A phenylalanine, set in a loop beside a largely hydrophobic helical surface, marked the site addressed by a nanobody on the phage membrane-bound lytic murein transglycosylase E of Vibrio. All structures and effects described here came from computed models and their interface scores, and none from experiment.

Target sequence: MPPELVIAVITQESRFEAHAQSPKGAKGLMQLMDINSVGIDPFDVDSNVGRGTALLARLLNQYDDVRLALAAYNAGEGNVRKYGGIPPFKETQHYVSRVVAHYEQLK

Starting nanobody: QVQLQESGGGLVQAGGSLRLSCTYSGQISRILVMGWFRQAPGKERETVATIYFKGDVTQYADAVKGRFTISRDNAKDTVYLEMNSLKPEDTAVYYCASLYVSSSGRVEINWGQGTQVTVSS

The predicted pose of the binder on its target:
Amino acid sequence: MPPELVIAVITQESRFEAHAQSPKGAKGLMQLMDINSVGIDPFDVDSNVGRGTALLARLLNQYDDVRLALAAYNAGEGNVRKYGGIPPFKETQHYVSRVVAHYEQLK
Amino acid sequence: QVQLQESGGGLVQAGGSLRLSCTYSGQISRILVMGWFRQAPGKERETVATIYFKGDVTQYADAVKGRFTISRDNAKDTVYLEMNSLKPEDTAVYYCASLYVSSSGRVEINWGQGTQVTVSS
């Protein structure tokens, strides 16, 4: 798991705000939804990053493609399956583009 | 562990300048990003500026672009925040923070104790 990718995701998701919460209920540094934070406090820095990193690592292994893994992280695996790739959502396409660009700068 | 110590805060008139320093020590080869955050009374903590150790890539909050500069001096193990054209709304406790890879291999955040910046009109 590239640590630089984790940093790029944190930057895009919360800009390092540990108590960030989105209108859709995403929480903390890596903006975990409830399904991904079962059993932890999503506002606890260590727990949030640990869980978010584990999710991202699984997606990277499953898709073997950084852009697809990021699309799944942002839009959900169901949408990546439904559309056979990066969904045609402006938010998700912008998210993937911005995270990849930032990751390449940090590498 | 990474240890952080802030300094350089104080009282300054609007339009003035300050330089904050954050000295880091410990497992510094594991640091990925450092940044400055601030919290004004009654407000949520907000990002001010970050610097990524690889390549010294910087990022700034919109409210401080063009006025603040984050930088790093590797020889002194110190990150600086140079604050110019200070406004009363910049009044806050300023925190240095580091994101580093812990001994368990996870990315963790460590926070400094904070330094007060007060900008009078």
């Amino acid at each position: 798991m590239p640590p630089e990718l984790v940093i790029a995701v944190i930057t895009q998701e919360s800009r390092f705000e540990a108590h960030a919460q989105s209108p859709k209920g995403a929480k903390g540094l890596m903006q975990l939804m409830d399904i991904n934070s079962v059993g932890i406090d999503p506002f606890d820095v260590d727990s949030n990053v640990g869980r978010g990193t584990a999710l991202l690592a699984r997606l990277l292994n499953q898709y073997d493609d950084v852009r697809l893994a990021l699309a799944a992280y942002n839009a959900g695996e169901g949408n990546v399956r439904k559309y056979g790739g990066i969904p045609p959502f402006k938010e998700t396409q912008h998210y993937v583009s911005r995270v990849v660009a930032h990751y390449e700068q940090l590498k | 562990q990474v240890q952080l110590q802030e300094s350089g805060g104080g009282l300054v008139q609007a339009g003035g300048s300050l330089r904050l320093s954050c000295t880091y020590s410990g497992q510094i080869s594991r640091i990925l990003v450092m940044g400055w955050f601030r919290q004004a009374p009654g407000k949520e903590r907000e990002t001010v500026a970050t610097i990524y150790f690889k390549g010294d890539v910087t990022q700034y909050a919109d409210a401080v672009k063009g006025r603040f500069t984050i930088s790093r001096d590797n020889a002194k193990d110190t990150v600086y925040l140079e604050m110019n054209s200070l406004k009363p709304e910049d009044t806050a406790v300023y925190y240095c923070a580091s994101l580093y890879v812990s001994s368990s291999g996870r990315v963790e955040i460590n926070w400094g104790q904070g330094t007060q910046v007060t900008v009078s009109s």

Numbering ran sequentially along each chain, without an antibody scheme. At the outset, target F16 was surrounded by binder V33, F37, T50 and L99, and target I7 by binder L32, V33, Y52 and L99. CDR2 reached the target's C-terminal end, while R106 in CDR3 formed a salt bridge with target D46. Each variant introduced replacements into the parent sequence, the best nanobody at that point.

## Variant 1: CDR2

Y52W+Q59S was inferior by the score. Binder Y52 had lain against target I7, H102 and L106 and hydrogen-bonded to T11 and H102, whereas binder Q59 had been peripheral. The variant could not be placed reliably. Tryptophan's bulk and lack of a hydroxyl offered a possible cause, although neither replacement was isolated.

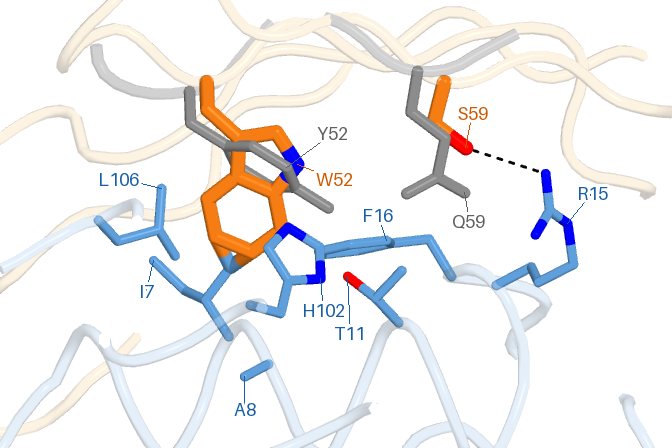
Y52W+Q59S near target I7, T11 and H102, with old side chains in gray, new ones in orange and target residues in blue. Each close-up shows one of several predicted models, with close polar atoms joined by dashes; a bond that most other predictions lack is treated as absent in the text.

## Variant 2: CDR2

K54L was predicted to destabilize the complex. The lysine had contacted target L106 and K107 and hydrogen-bonded to the K107 backbone. No dependable binding mode emerged with leucine, suggesting that a purely hydrocarbon side chain did not suit this chain end.

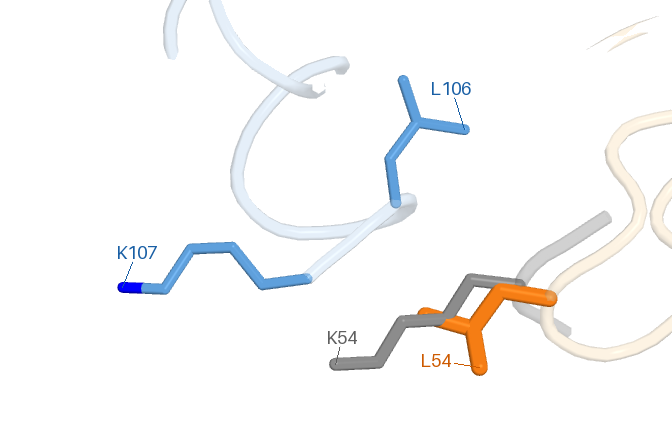
K54L beside target L106 and K107.

## Variant 3: CDR2 and CDR3

By the score, K54I+V107T was inferior to the parent sequence. Its placement was uncertain, so only the former contacts could be interpreted. Isoleucine again removed the lysine's amino group, while threonine put a hydroxyl where valine had met the nonpolar target residues V6 and V49. Either could have been responsible.

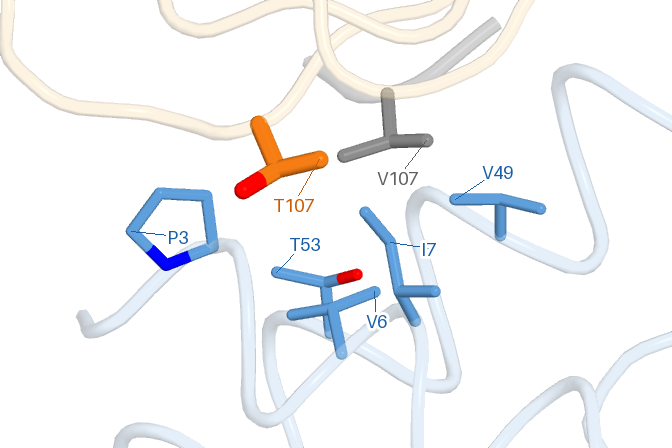
V107T near target V6 and V49.

## Variant 4: CDR1 and CDR3

L32N+V101F was predicted to stabilize the complex greatly and became the parent sequence. Binder L32 had touched target P3 and I7, but N32 held no persistent contact. Binder V101 had met target P3, whereas the larger F101 reached I7, I10 and F16, plausibly covering more hydrophobic surface.

The nanobody also shifted. Its Y52 exchanged a hydrogen bond with target T11 for one with E4, and its K54 lost the bond to the target K107 backbone. The gain could not be assigned to either replacement alone.

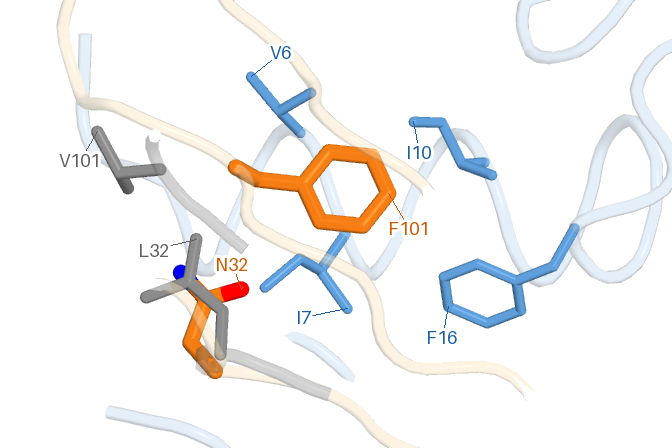
L32N+V101F near target I7, I10 and F16, with the old binder superimposed on the new pose.

## Variant 5: CDR1 and CDR3

V33S+S103F proved inferior by the score. Binder V33 had touched both target I7 and F16, and serine maintained neither contact. Binder F103 rested on target P3, which S103 had only grazed, but this apparently did not make up for the loss at the hydrophobic centre.

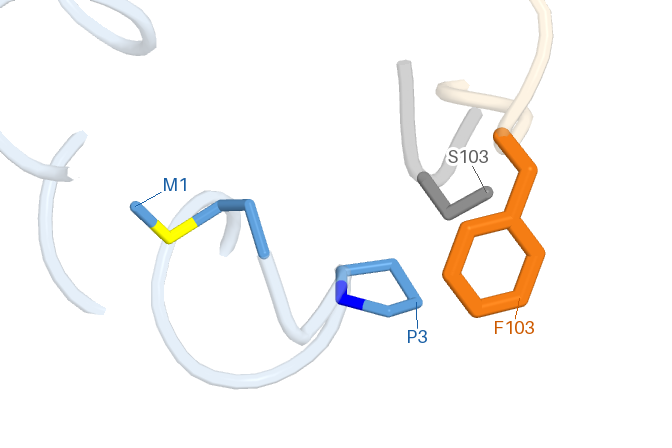
S103F beside target M1 and P3.

## Variant 6: CDR2

For K54S+V57A, a large destabilization was predicted. In the parent sequence, K54 now formed a salt bridge with target E4, and V57 lay against target Q105 and L106. Shortening both side chains probably removed these supports, although the variant's model was too uncertain to show it.

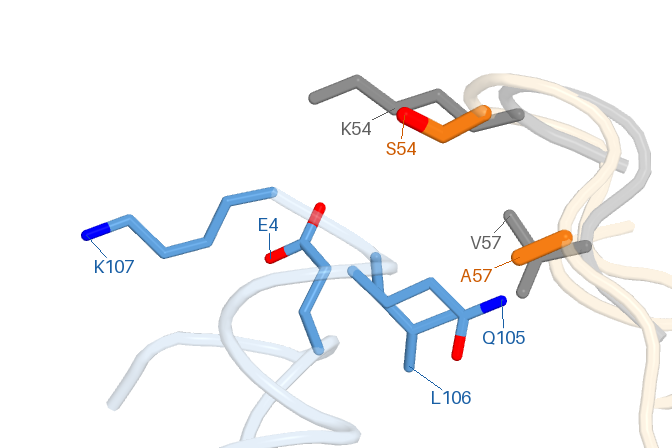
K54S+V57A near target E4, Q105 and L106.

## Variant 7: CDR2 and CDR3

Y52H+S103Y was about equivalent by the score and was not retained. Histidine kept the contacts with target I7 and L106 but lost the hydrogen bond to E4. Binder Y103 spread over target M1, P2 and P3 and made a main-chain hydrogen bond with M1. A loss and a gain may have cancelled.

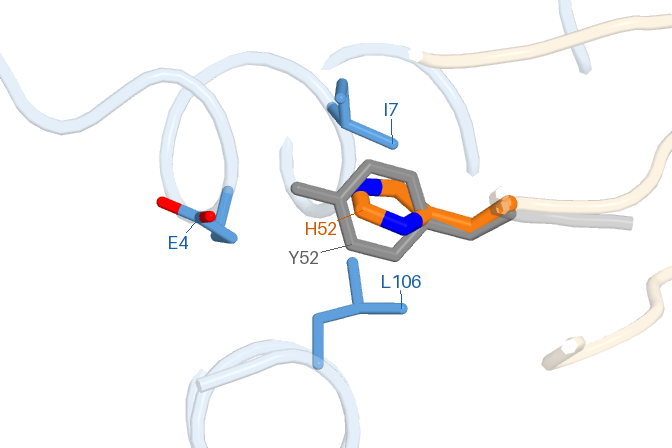
Y52H among target E4, I7 and L106.

## Variant 8: CDR3

G105N was superior by the score and was carried forward. Glycine had made a main-chain hydrogen bond with target G50. Asparagine instead leaned against target T53, and binder S103 gained a main-chain bond with target M1. The added side chain may thus have seated CDR3 more closely at this edge of the site.

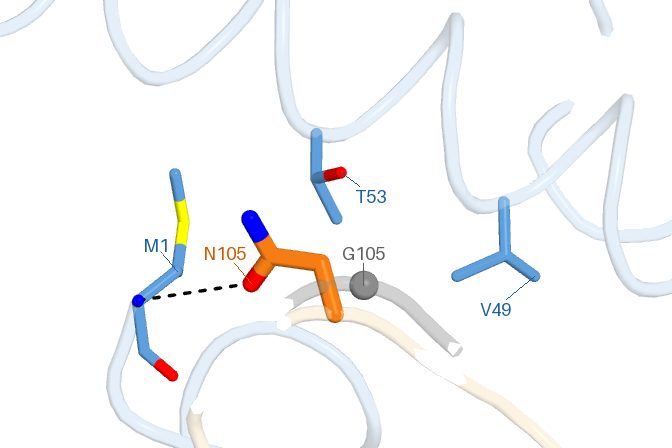
G105N near target M1, V49 and T53.

## Variant 9: CDR3

L99V+F101V was predicted to stabilize the complex, and both replacements entered the parent sequence. Binder V99 preserved the contact with target F16, while the restored V101 met target P3, V6 and I7 in place of I7, I10 and F16. Binder N32 now reached target I7, and framework R45 reached target E17. An aromatic ring at position 101 was therefore dispensable, at least alongside V99.

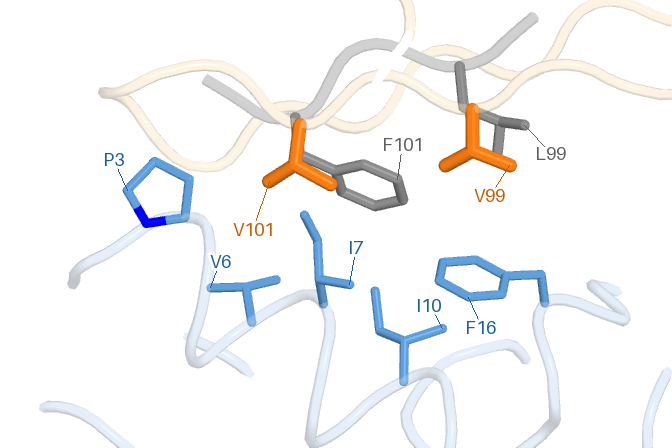
L99V+F101V near target P3, V6, I7 and F16.

## Variant 10: CDR1

The reversion N32L was far inferior by the score. Both side chains touched target I7, so the local contacts did not explain the difference. Elsewhere, binder V33 lost target F16, and binder R45 lost its salt bridge with target E17, suggesting that leucine altered how the nanobody sat. This comparison isolated a preference for asparagine in the current background.

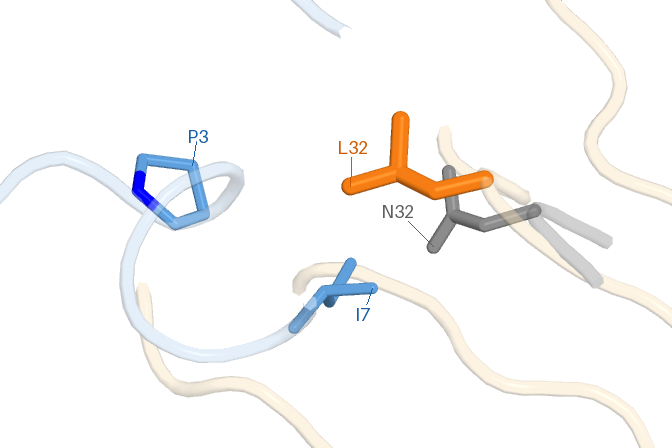
N32L beside target P3 and I7.

## Variant 11: CDR2 and CDR3

Q59T+I109M, superior by the score, became the parent sequence. Threonine gave up the glutamine's hydrogen bond to target R15 and only skimmed the surface. Methionine contacted target V45, where isoleucine had met L29. Binder V33 regained target I7, binder K54 its salt bridge with target E4, and binder V57 its contact with target L106, although binder Y52 lost target T11 and F16. The benefit may have arisen from this wider adjustment.

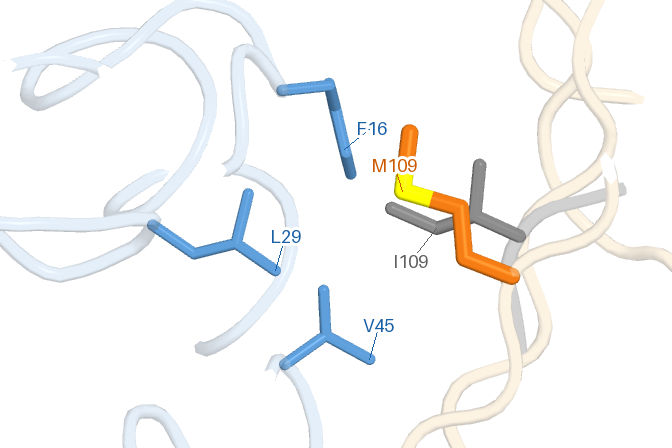
I109M near target F16, L29 and V45.

## Variant 12: CDR1 and CDR3

V33T+R106L left the predicted stability essentially unchanged and was not adopted. Threonine, branched like valine, kept target F16 but lost I7, and leucine abolished the salt bridge with target D46. New contacts from binder Y52 to target E4 and binder M109 to target L29 may have compensated.

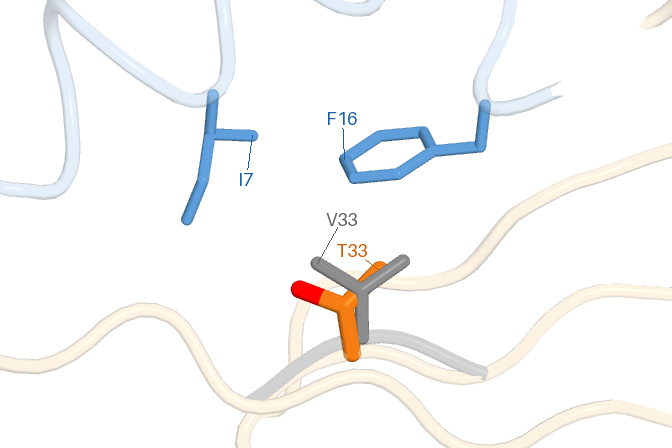
V33T beside target I7 and F16.

## Variant 13: CDR3

S102V was neutral by the score, and the parent sequence stood. Serine and valine each made only glancing contact with target P3, consistent with a position that contributed little directly.

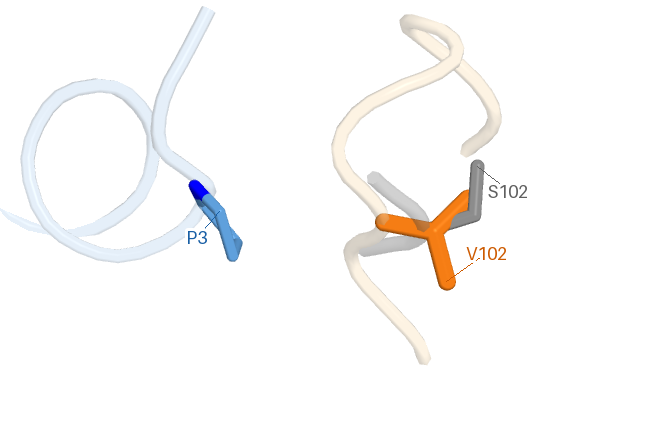
S102V near target P3.

## Variant 14: CDR3

V107L was predicted to destabilize the complex. Leucine retained target V45 and V49 and added L29, but the backbone hydrogen bond to target D46 disappeared, as did the salt bridges made by binder R45 and K54. Its shape may have displaced the nanobody enough to disturb these distant pairs.

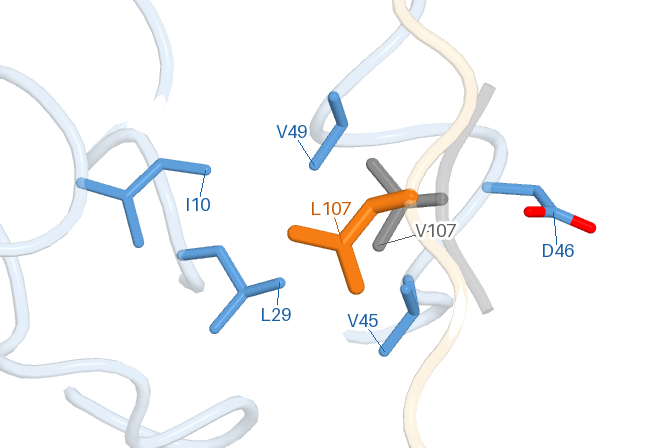
V107L among target L29, V45, D46 and V49.

## Variant 15: CDR3

With V107M, the score showed no clear change, and valine was kept. Methionine preserved valine's contacts, including the backbone bond to target D46, and extended to target I10, F16 and L29. Its flexible, unbranched chain may have fitted more easily than leucine, but the extra reach brought no advantage.

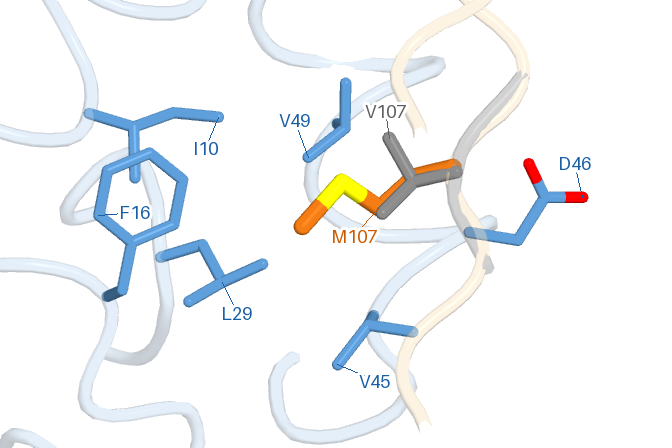
V107M among target I10, F16, L29, V45 and V49.

## Variant 16: CDR3

V107I was comparable to the parent sequence by the score and did not replace it. Isoleucine retained target V45 and V49 without the bond to D46, so loss of that bond alone was unlikely to explain the leucine result. Binder K54 lost its salt bridge, perhaps offset by a hydrogen bond from binder Y52 to target T11.

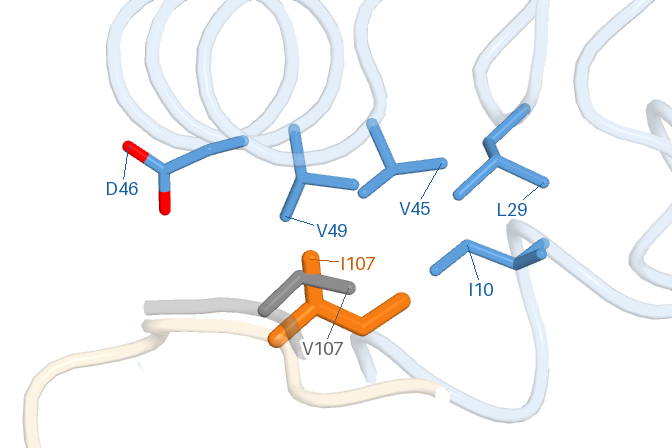
V107I beside target V45, D46 and V49.

## The resulting design and the site's preferences

Variant 11 was the best overall and far superior to the starting nanobody by the score, with a confidently predicted interface. It carried L32N+Q59T+L99V+G105N+I109M, position 101 having returned to valine.

Final sequence: QVQLQESGGGLVQAGGSLRLSCTYSGQISRINVMGWFRQAPGKERETVATIYFKGDVTTYADAVKGRFTISRDNAKDTVYLEMNSLKPEDTAVYYCASVYVSSSNRVEMNWGQGTQVTVSS

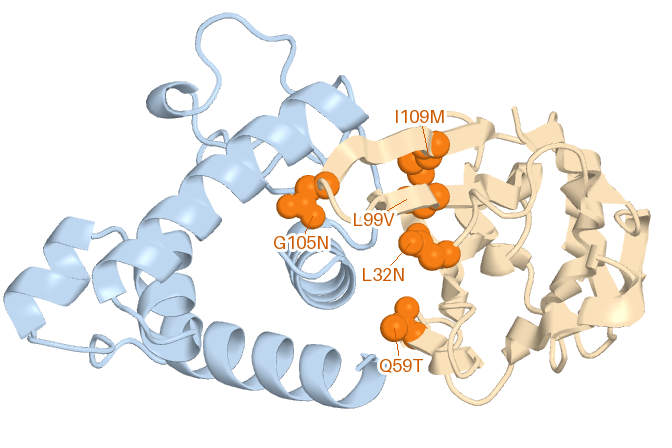
The final complex, with the target in pale blue, the binder in pale orange and side chains differing from the start as orange spheres.

The predictions favored a hydrophobic centre in which binder V33, F37, Y52, V99 and V101 covered target F16, I7 and their neighbours. Beside it, binder V107 and M109 covered the patch around target V45, with isoleucine and methionine also tolerated at 107, and binder V57 met target Q105 and L106. Asparagine was preferred to leucine at binder position 32 and to glycine at 105. Basic binder residues R45, K54 and R106 paired with target E17, E4 and D46, respectively, although the last pair could be lost without evident cost alongside V33T.

The predictions disfavored leucine at binder positions 32, 54 and 107, each tested alone. Paired replacements argued more tentatively against serine at 33, tryptophan at 52 and short side chains at 54 and 57. Overall, they favored compact nonpolar side chains around the central aromatics, with polar and basic residues at the rim, over added hydrophobic bulk.